# Design review: a nanobody against a DUF4258 domain-containing protein

The target is a DUF4258 domain-containing protein from Eubacteriales.

Target sequence: MNELTLEQIISLATNTANIVMSAHANKQCLKREINAEDILETLLKGSIIEQYPTDFPFPSCLMLGFTSKHKPMHVCCAIGDNKLWIITAYYPTEEKWESDYKTRKAVKNNDLFIL

Starting nanobody, numbered sequentially rather than by an antibody scheme: EVQLLESGGGEVQPGGSLRLSCAASGFTFSSYYMSWYRQAPGKQREWVSIILTDGTTKYAESVKGRFTISRDNAKNTLYLQMSSLRAEDTAVYYCARLGTENLATNIIFYQYWGQGTLVTVKP

Predicted starting complex, target first:
Amino acid sequence: MNELTLEQIISLATNTANIVMSAHANKQCLKREINAEDILETLLKGSIIEQYPTDFPFPSCLMLGFTSKHKPMHVCCAIGDNKLWIITAYYPTEEKWESDYKTRKAVKNNDLFIL
Amino acid sequence: EVQLLESGGGEVQPGGSLRLSCAASGFTFSSYYMSWYRQAPGKQREWVSIILTDGTTKYAESVKGRFTISRDNAKNTLYLQMSSLRAEDTAVYYCARLGTENLATNIIFYQYWGQGTLVTVKP
């Protein structure tokens, strides 16, 4: 199982030439008006809250950080080819997340209820 | 113009101590994350330590417990206190400023490098 570690993420993120924004991440960050410094702060100070070791082409994880204004931020990143790939970033809400912003709320739809 | 000027390198015996300084100018020093890197002959430049604007510090495993990063925002100066030095710590040490930018079409992450100061740990 290829799980990411905080040391791997920090080591790559401190040399910003290693940080690569995917096309999707750039599009979403522009649409969401994401502050680039919030992404960097999350990479350097945040915690890993979910692991996606089977993601293609590289294993990835979801990180939770808090901005200087105490706003939660999620950053999904992957490590591959000696780069830290930013897959997406967003400011989570309590619509889908418990108040700790690391525990998913139950998925509610007409056919399925998932915890 | 952003400038970062390292100093304090020199020769030291194993087990010895040195304090490196990085004088910063041309930007609001207190607003930026600052870091140290090193490059030994024939090797890639590697991260050593970082200090964030709120004082949070992080260290590479190879230096944890031996090196201490600090900053003096009133003097626009970054420091690296090195102790228990070993032969493998021999390198040119670089100060760096980490930055981000929100452009109209993308966001970018970048850094400015200092000129470096040589640390030699000799028998």
């Amino acid at each position: 199982m290829n799980e990411l570690t905080l040391e791997q993420i920090i080591s790559l993120a401190t040399n910003t030439a290693n940080i690569v924004m995917s096309a999707h991440a750039n599009k979403q960050c522009l649409k969401r008006e994401i502050n680039a410094e919030d992404i960097l702060e999350t990479l350097l100070k945040g915690s890993i809250i979910e692991q996606y070791p089977t993601d293609f082409p590289f294993p990835s994880c979801l990180m939770l950080g808090f901005t200087s204004k105490h706003k939660p931020m999620h950053v999904c990143c992957a490590i591959g080819d000696n780069k830290l790939w930013i897959i997406t970033a967003y400011y989570p809400t309590e619509e889908k997340w418990e108040s700790d912003y690391k525990t998913r709320k139950a998925v509610k739809n007409n056919d399925l209820f998932i915890l | 113009e952003v400038q970062l000027l390292e100093s304090g390198g020199g020769e030291v015996q194993p087990g010895g101590s040195l304090r490196l300084s990085c004088a910063a100018s041309g930007f609001t020093f207190s607003s930026y994350y600052m870091s140290w890197y090193r490059q030994a002959p024939g090797k890639q430049r590697e991260w050593v330590s970082i200090i964030l604007t709120d004082g949070t510090t992080k260290y590479a495993e190879s230096v944890k417990g031996r090196f201490t990063i600090s900053r003096d925002n009133a003097k626009n100066t970054l420091y690296l206190q090195m102790s228990s030095l070993r032969a493998e710590d021999t390198a040119v040490y670089y100060c760096a400023r980490l930055g981000t930018e929100n452009l109209a079409t993308n966001i970018i992450f970048y850094q400015y490098w200092g000129q470096g100061t040589l640390v030699t740990v000799k028998p």

All structures and changes in binding described here are computed predictions, not measurements.

## 1. p.Leu98Ala

Binder Leu98, in CDR3, rests against target Thr14, Thr16 and Leu40. With alanine there, the binder is predicted to grip far less well, so the starting design remains the parent. No reliable pose emerges. Shortening the side chain may remove support that this version of the loop needs.

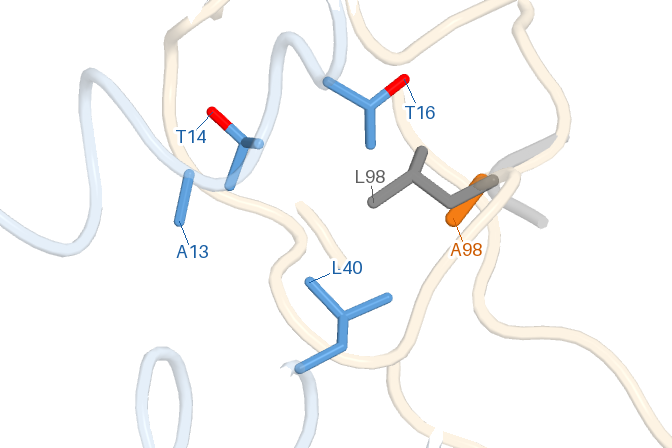
p.Leu98Ala laid onto the parent's pose, with the old side chain gray, the new one orange, and target Ala13, Thr14, Thr16 and Leu40 blue. These views use one predicted model apiece and draw its polar contacts as dashes; the text goes by what most predictions agree on, which may be fewer bonds.

## 2. p.Phe109Leu

Phe109 in CDR3 sits among target Thr16, Ile19, Met21, Ile39 and Leu40. The leucine variant is predicted to underperform the parent and is dropped. Its placement is uncertain, but leucine probably fills this largely hydrophobic pocket less completely than the aromatic ring.

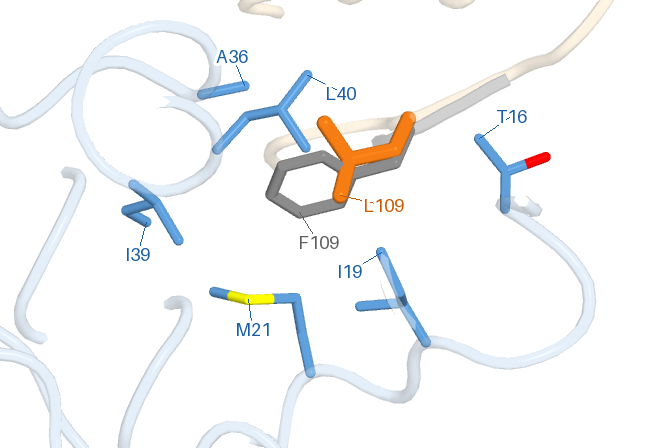
p.Phe109Leu among target Thr16, Ile19, Met21, Ile39 and Leu40.

## 3. p.Asn106Glu + p.Phe109Ser

In CDR3, Asn106 grazes target Asn26 and Leu30, while Phe109 occupies the hydrophobic pocket. The computed outcome is a large loss, with no dependable pose, and the parent stays. A small polar serine in the pocket is the likelier cause, though the added charge may contribute.

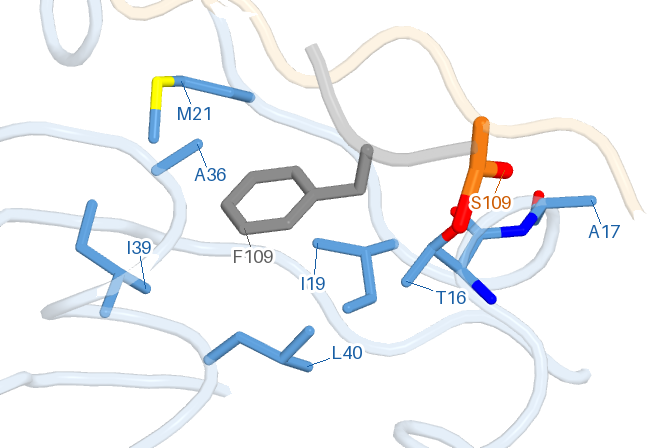
p.Phe109Ser with target Thr16, Ile19, Met21, Ile39 and Leu40.

## 4. p.Thr100Val + p.Thr105Leu

Binder Thr100 lies on the target helix at Ala36, Glu37 and Leu40, and Thr105, also in CDR3, brushes target Leu30. With both mutations, the modelled grip is much weaker, and neither is kept. Both trade a hydroxyl-bearing side chain for a nonpolar one, but without a trustworthy pose the cause remains open.

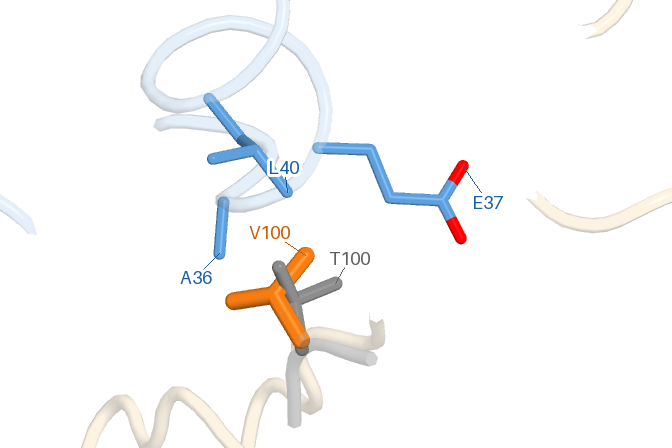
p.Thr100Val beside target Ala36, Glu37 and Leu40.

## 5. p.Thr100Ile + p.Ala104Phe

This variant changes the same helix-facing threonine and enlarges CDR3 Ala104, which only just reaches target Leu30. It is predicted to fall far short of the parent and is discarded. No clear binding mode is found. An aliphatic residue may be a poor neighbor for target Glu37, or phenylalanine may disturb the loop.

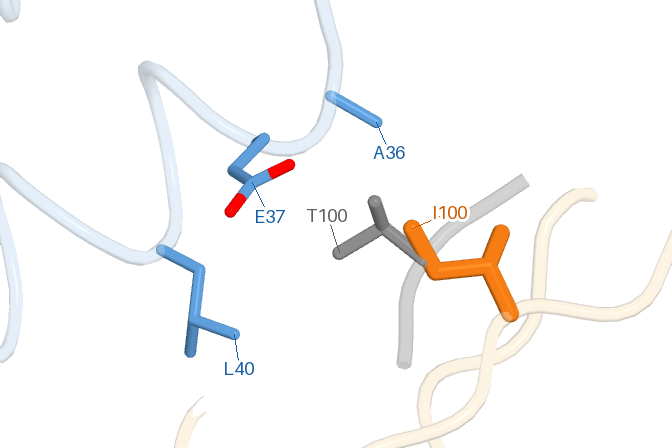
p.Thr100Ile laid onto the parent's pose, beside target Ala36, Glu37 and Leu40.

## 6. p.Thr105Asn

Binder Thr105 makes only glancing contact with target Leu30. The predicted result for asparagine is a wash, and the parent is retained. The new residue touches Leu30 just as lightly, suggesting that this peripheral site accepts either small polar side chain.

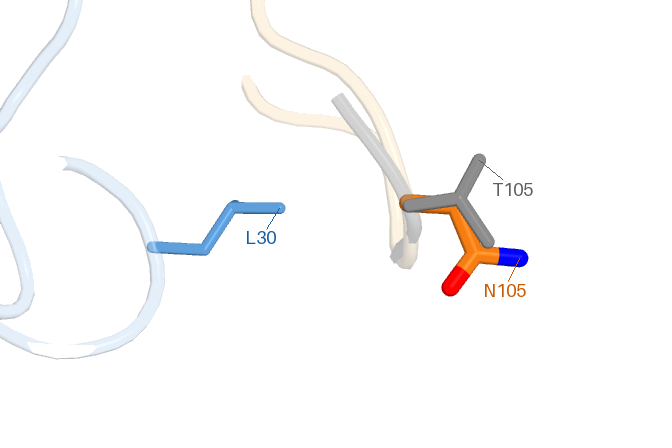
p.Thr105Asn near target Leu30.

## 7. p.Thr100Tyr

Here binder Thr100, against target Ala36, Glu37 and Leu40, changes alone. With tyrosine, the binder is expected to grip better, and this variant becomes the parent.

Tyr100 meets the same residues, plausibly covering the helix more fully while retaining a polar tip. Elsewhere, binder Tyr33 gains a hydrogen bond to target Glu41, the binder's Gly99 backbone gains one to target Thr16, and binder Asn106 settles against target Asn26. Hydrogen bonds from binder Asn102 to the target's Ile34 backbone, and from the binder's Gln111 backbone to Thr16, disappear.

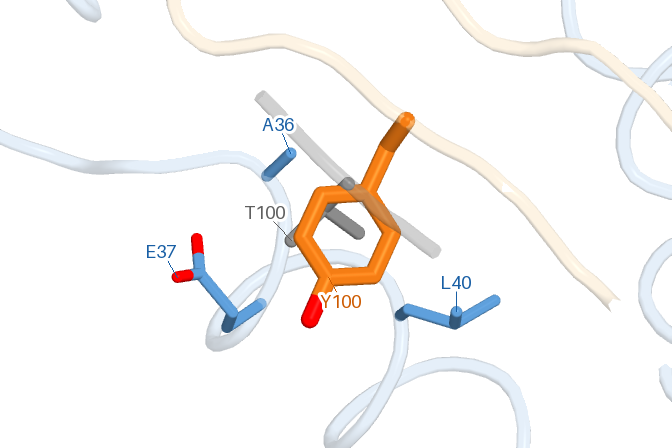
p.Thr100Tyr beside target Ala36, Glu37 and Leu40.

## 8. p.Tyr33Val + p.Lys58Val

Tyr33 in CDR1 contacts target Leu40 and Leu44 and hydrogen-bonds to Glu41, while Lys58 in CDR2 leans on target Ile10. The computed outcome is a large loss, so both stay as they were. Val58 still reaches Ile10, but Val33 keeps only Leu44. That points to the missing tyrosine, although neither mutation is tested alone.

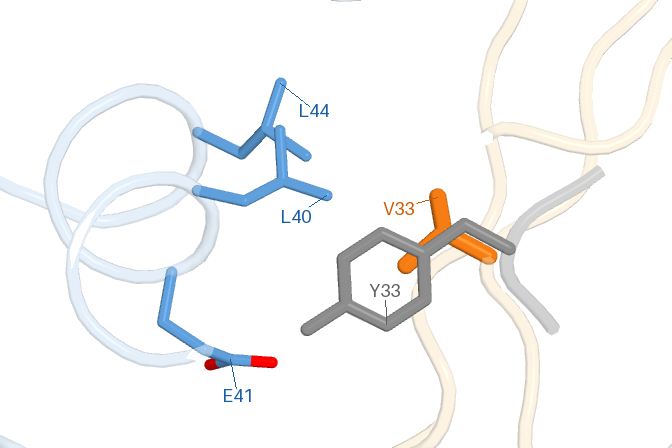
p.Tyr33Val facing target Leu40, Glu41 and Leu44.

## 9. p.Ile50Phe + p.Ile107Trp

Ile50 in CDR2 touches target Thr14. Ile107 in CDR3 nestles among target Met21, Cys29, Asn35 and Ala36, its backbone hydrogen-bonded to Asn26. The variant is predicted to trail the parent badly and is set aside. It cannot be placed with confidence; either aromatic ring may be too bulky for its site.

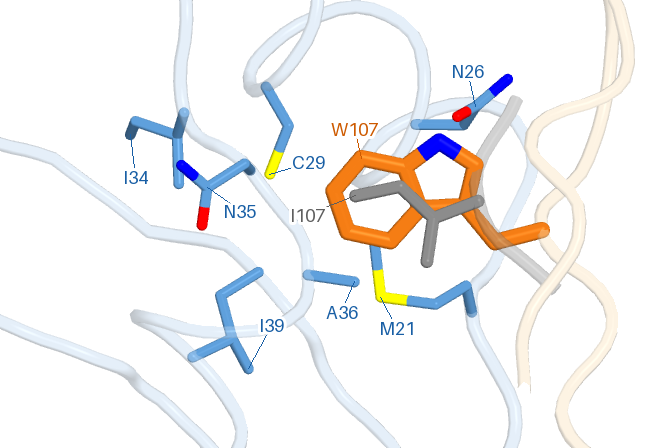
p.Ile107Trp among target Met21, Asn26, Cys29, Asn35 and Ala36.

## 10. p.Ile50Asp + p.Ala104Leu

Binder Ile50 rests on target Thr14, and binder Ala104 skims target Leu30. With this pair, the predicted grip is far poorer, and the parent stands. The pose is unresolved. Burying a carboxylate in place of isoleucine is probably costly, though a larger residue at 104 could also matter.

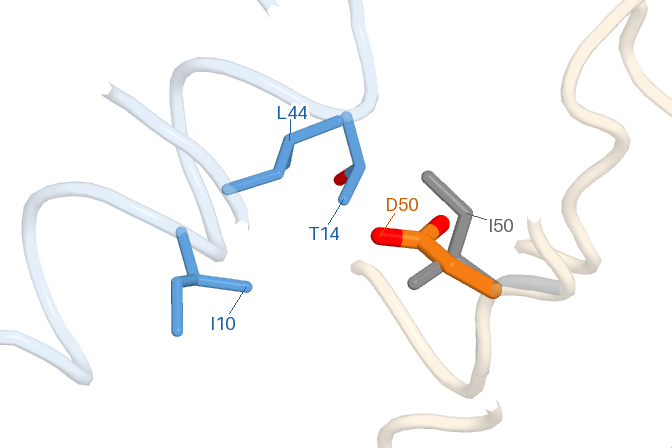
p.Ile50Asp laid onto the parent's pose, near target Ile10, Thr14 and Leu44.

## 11. p.Tyr100His + p.Tyr110Ala

In CDR3, Tyr100 covers target Ala36, Glu37 and Leu40, and the Tyr110 backbone hydrogen-bonds to target Thr16. In the prediction, this variant greatly underperforms the parent and is dropped, with no settled pose. Histidine may cover the helix less well, or the Tyr110 ring may help hold its own backbone in position.

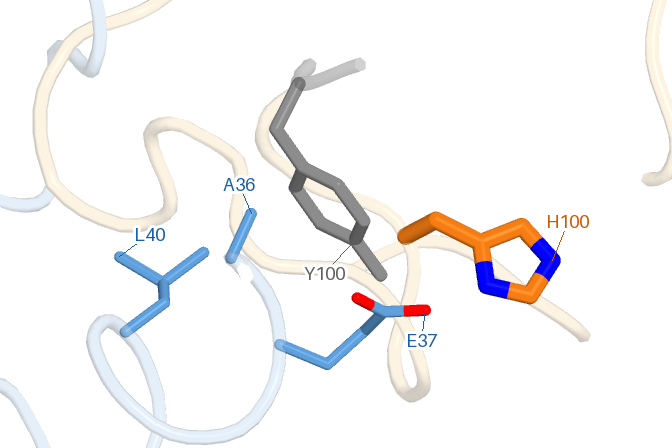
p.Tyr100His laid onto the parent's pose, beside target Ala36, Glu37 and Leu40.

## 12. p.Asn102Val + p.Tyr110Asp

Asn102 in CDR3 touches target Asn35 and hydrogen-bonds to the Ala36 backbone, while binder Tyr110 makes its backbone bond to target Thr16. The modelled result is a heavy loss, leaving the parent unchanged. No reliable complex shows why. Valine cannot make a side-chain hydrogen bond, and aspartate may unsettle the loop's base.

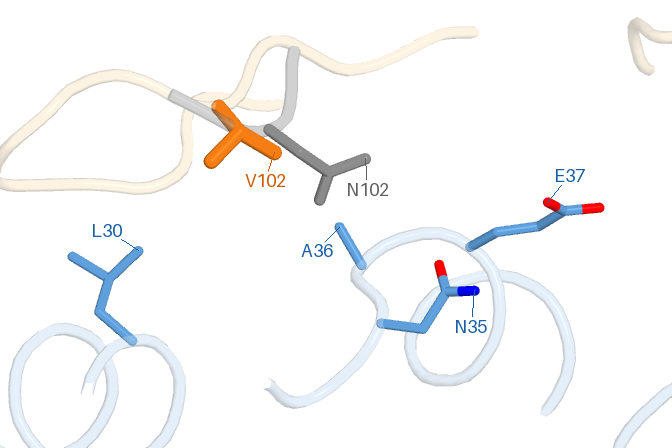
p.Asn102Val near target Leu30, Asn35, Ala36 and Glu37.

## 13. p.Thr53Lys + p.Asn106Gln

Thr53 in CDR2 has no consistent target contact, and binder Asn106 lies against target Asn26. With both mutations, the binder is predicted to hold the target better and becomes the parent.

Lys53 forms a salt bridge with target Glu37, whereas Gln106 only grazes target Asn26 and Leu30. Framework Tyr37 loses its hydrogen bond to the target's Thr14 backbone. The new charge pair is a plausible explanation, but its contribution is not isolated.

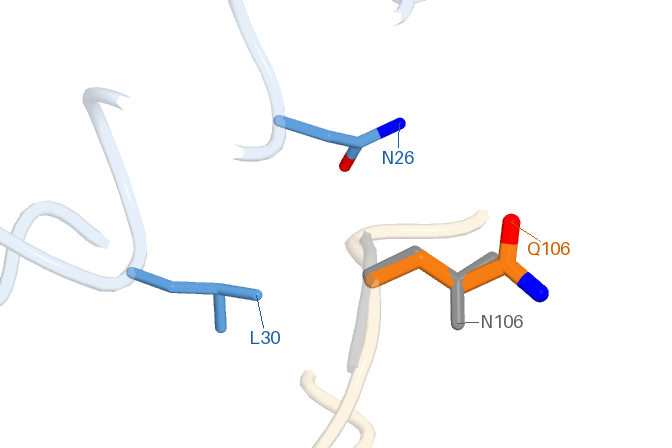
p.Asn106Gln near target Asn26 and Leu30.

## 14. p.Gln111Leu

Gln111 in CDR3 touches target Asn15 and hydrogen-bonds to the Thr14 and Thr16 backbones and the Thr16 side chain. The leucine variant is computed to perform far below the parent and is not kept.

Leu111 retains only the Asn15 contact. The bond from binder Gly99 to target Thr16 also goes, as does framework Trp113's contact with Asn15, though binder Tyr37 regains its Thr14 bond. The glutamine amide appears to secure a polar network that leucine cannot join.

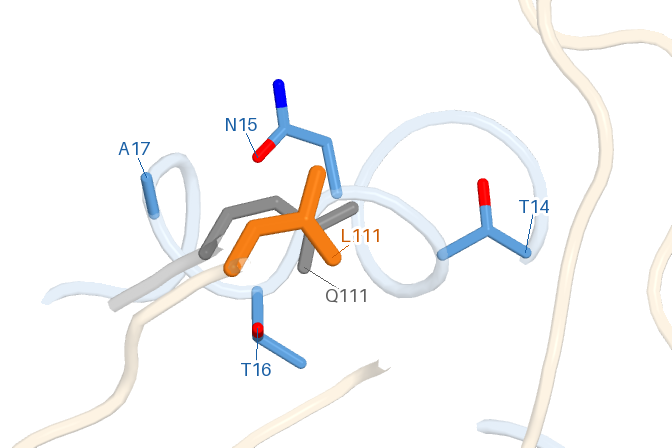
p.Gln111Leu alongside target Thr14, Asn15, Thr16 and Ala17.

## 15. p.Tyr100Arg + p.Phe109Asn

Binder Tyr100 lies over target Ala36, Glu37 and Leu40, and binder Phe109 now contacts target Thr16, Ile19, Met21, Ala36 and Leu40. The predicted outcome is a large loss without a credible pose, and the parent stays. A polar amide probably suits the hydrophobic pocket poorly, but arginine's share is unknown.

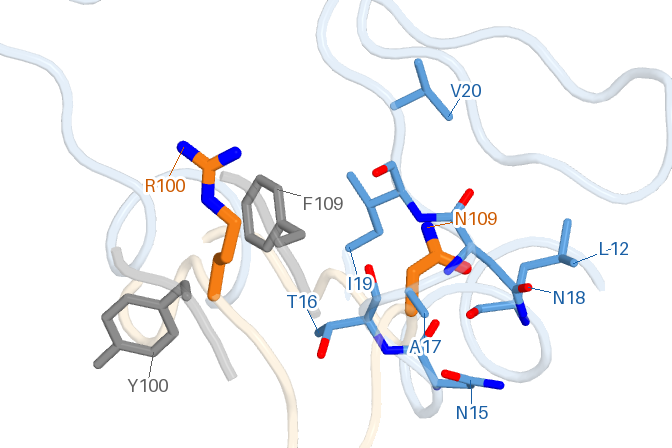
p.Tyr100Arg + p.Phe109Asn laid onto the parent's pose, with target Leu12 and Asn15 through Val20.

## 16. p.Leu98Ala + p.Ile108Leu

In this parent's CDR3, Leu98 touches target Thr14 and Thr16, and Ile108 makes no lasting target contact. With the pair, the modelled grip improves, and both mutations are carried forward.

Ala98 only brushes target Thr16 and Leu40, and Leu108 still has no steady partner. Binder Phe109 loses contact with Leu40, and binder Asp54 comes near the like-charged target Glu41. These contacts do not explain the gain. Since p.Leu98Ala alone fares badly in variant 1, its effect seems to depend on Leu108, on the mutations adopted since, or on both.

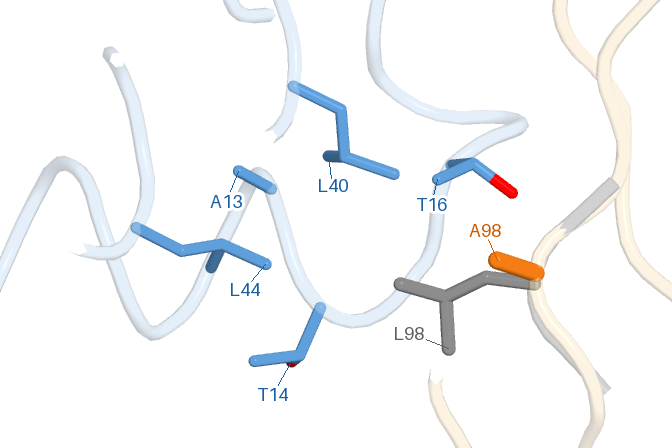
p.Leu98Ala with target Ala13, Thr14, Thr16, Leu40 and Leu44.

## 17. p.Asp54Ser + p.Tyr110Gln

Asp54 in CDR2 sits near target Glu41 and forms a salt bridge with Lys45. The backbone of binder Tyr110 hydrogen-bonds to target Thr16 and Ala17. The variant is predicted to lag far behind the parent and is rejected, its pose uncertain. Losing the salt bridge may outweigh any relief from repulsion, or replacing Tyr110 may destabilize CDR3.

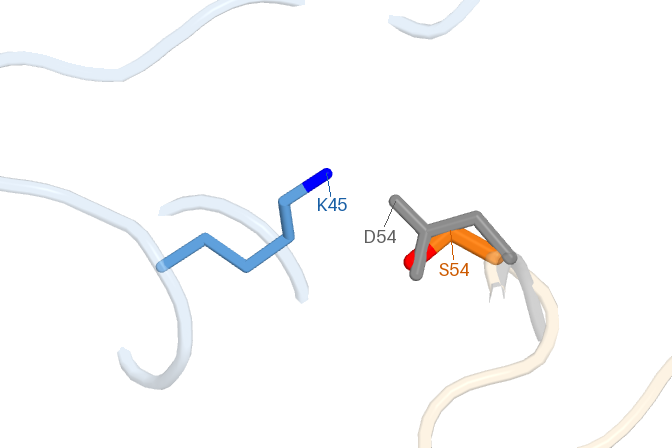
p.Asp54Ser laid onto the parent's pose, near target Lys45.

## The resulting design and what the target wants

The best design is variant 16, which carries p.Thr53Lys + p.Leu98Ala + p.Thr100Tyr + p.Asn106Gln + p.Ile108Leu. It is predicted to bind far better than the start, with a confidently modelled interface.

Final sequence: EVQLLESGGGEVQPGGSLRLSCAASGFTFSSYYMSWYRQAPGKQREWVSIILKDGTTKYAESVKGRFTISRDNAKNTLYLQMSSLRAEDTAVYYCARAGYENLATQILFYQYWGQGTLVTVKP

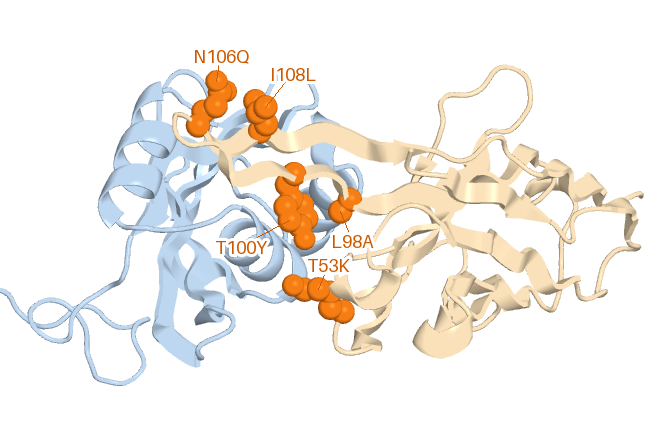
The final complex, with the target pale blue, the binder pale orange and side chains that differ from the start as orange spheres.

The predictions favor a CDR3 with Phe109 in the pocket by target Ile19 and Met21, Ile107 beside target Cys29, and tyrosine at 100 over target Ala36, Glu37 and Leu40. They also favor polar partners for target Thr14 to Ala17, supplied by the Gln111 amide, the Gly99 and Tyr110 backbones and framework Tyr37. Single mutations directly support the choices at binder positions 100, 109 and 111.

With less certainty, paired mutations favor keeping the binder's aromatic Tyr33 and Tyr110, aliphatic Ile50, hydrogen-bonding Asn102 and acidic Asp54. Binder Lys53 may help, although its salt bridge is not among the final model's contacts. Framework Trp47 covers target Ile10, Ser11 and Thr14 but is untested.

The predictions disfavor smaller or polar residues at binder position 109 and a nonpolar replacement at 111. More tentatively, they disfavor aliphatic residues at 100, negative charge at 50 and added bulk at 50, 104 or 107. Alanine at 98 is favored only in the company of the other retained mutations, so it needs reassessing in any new background.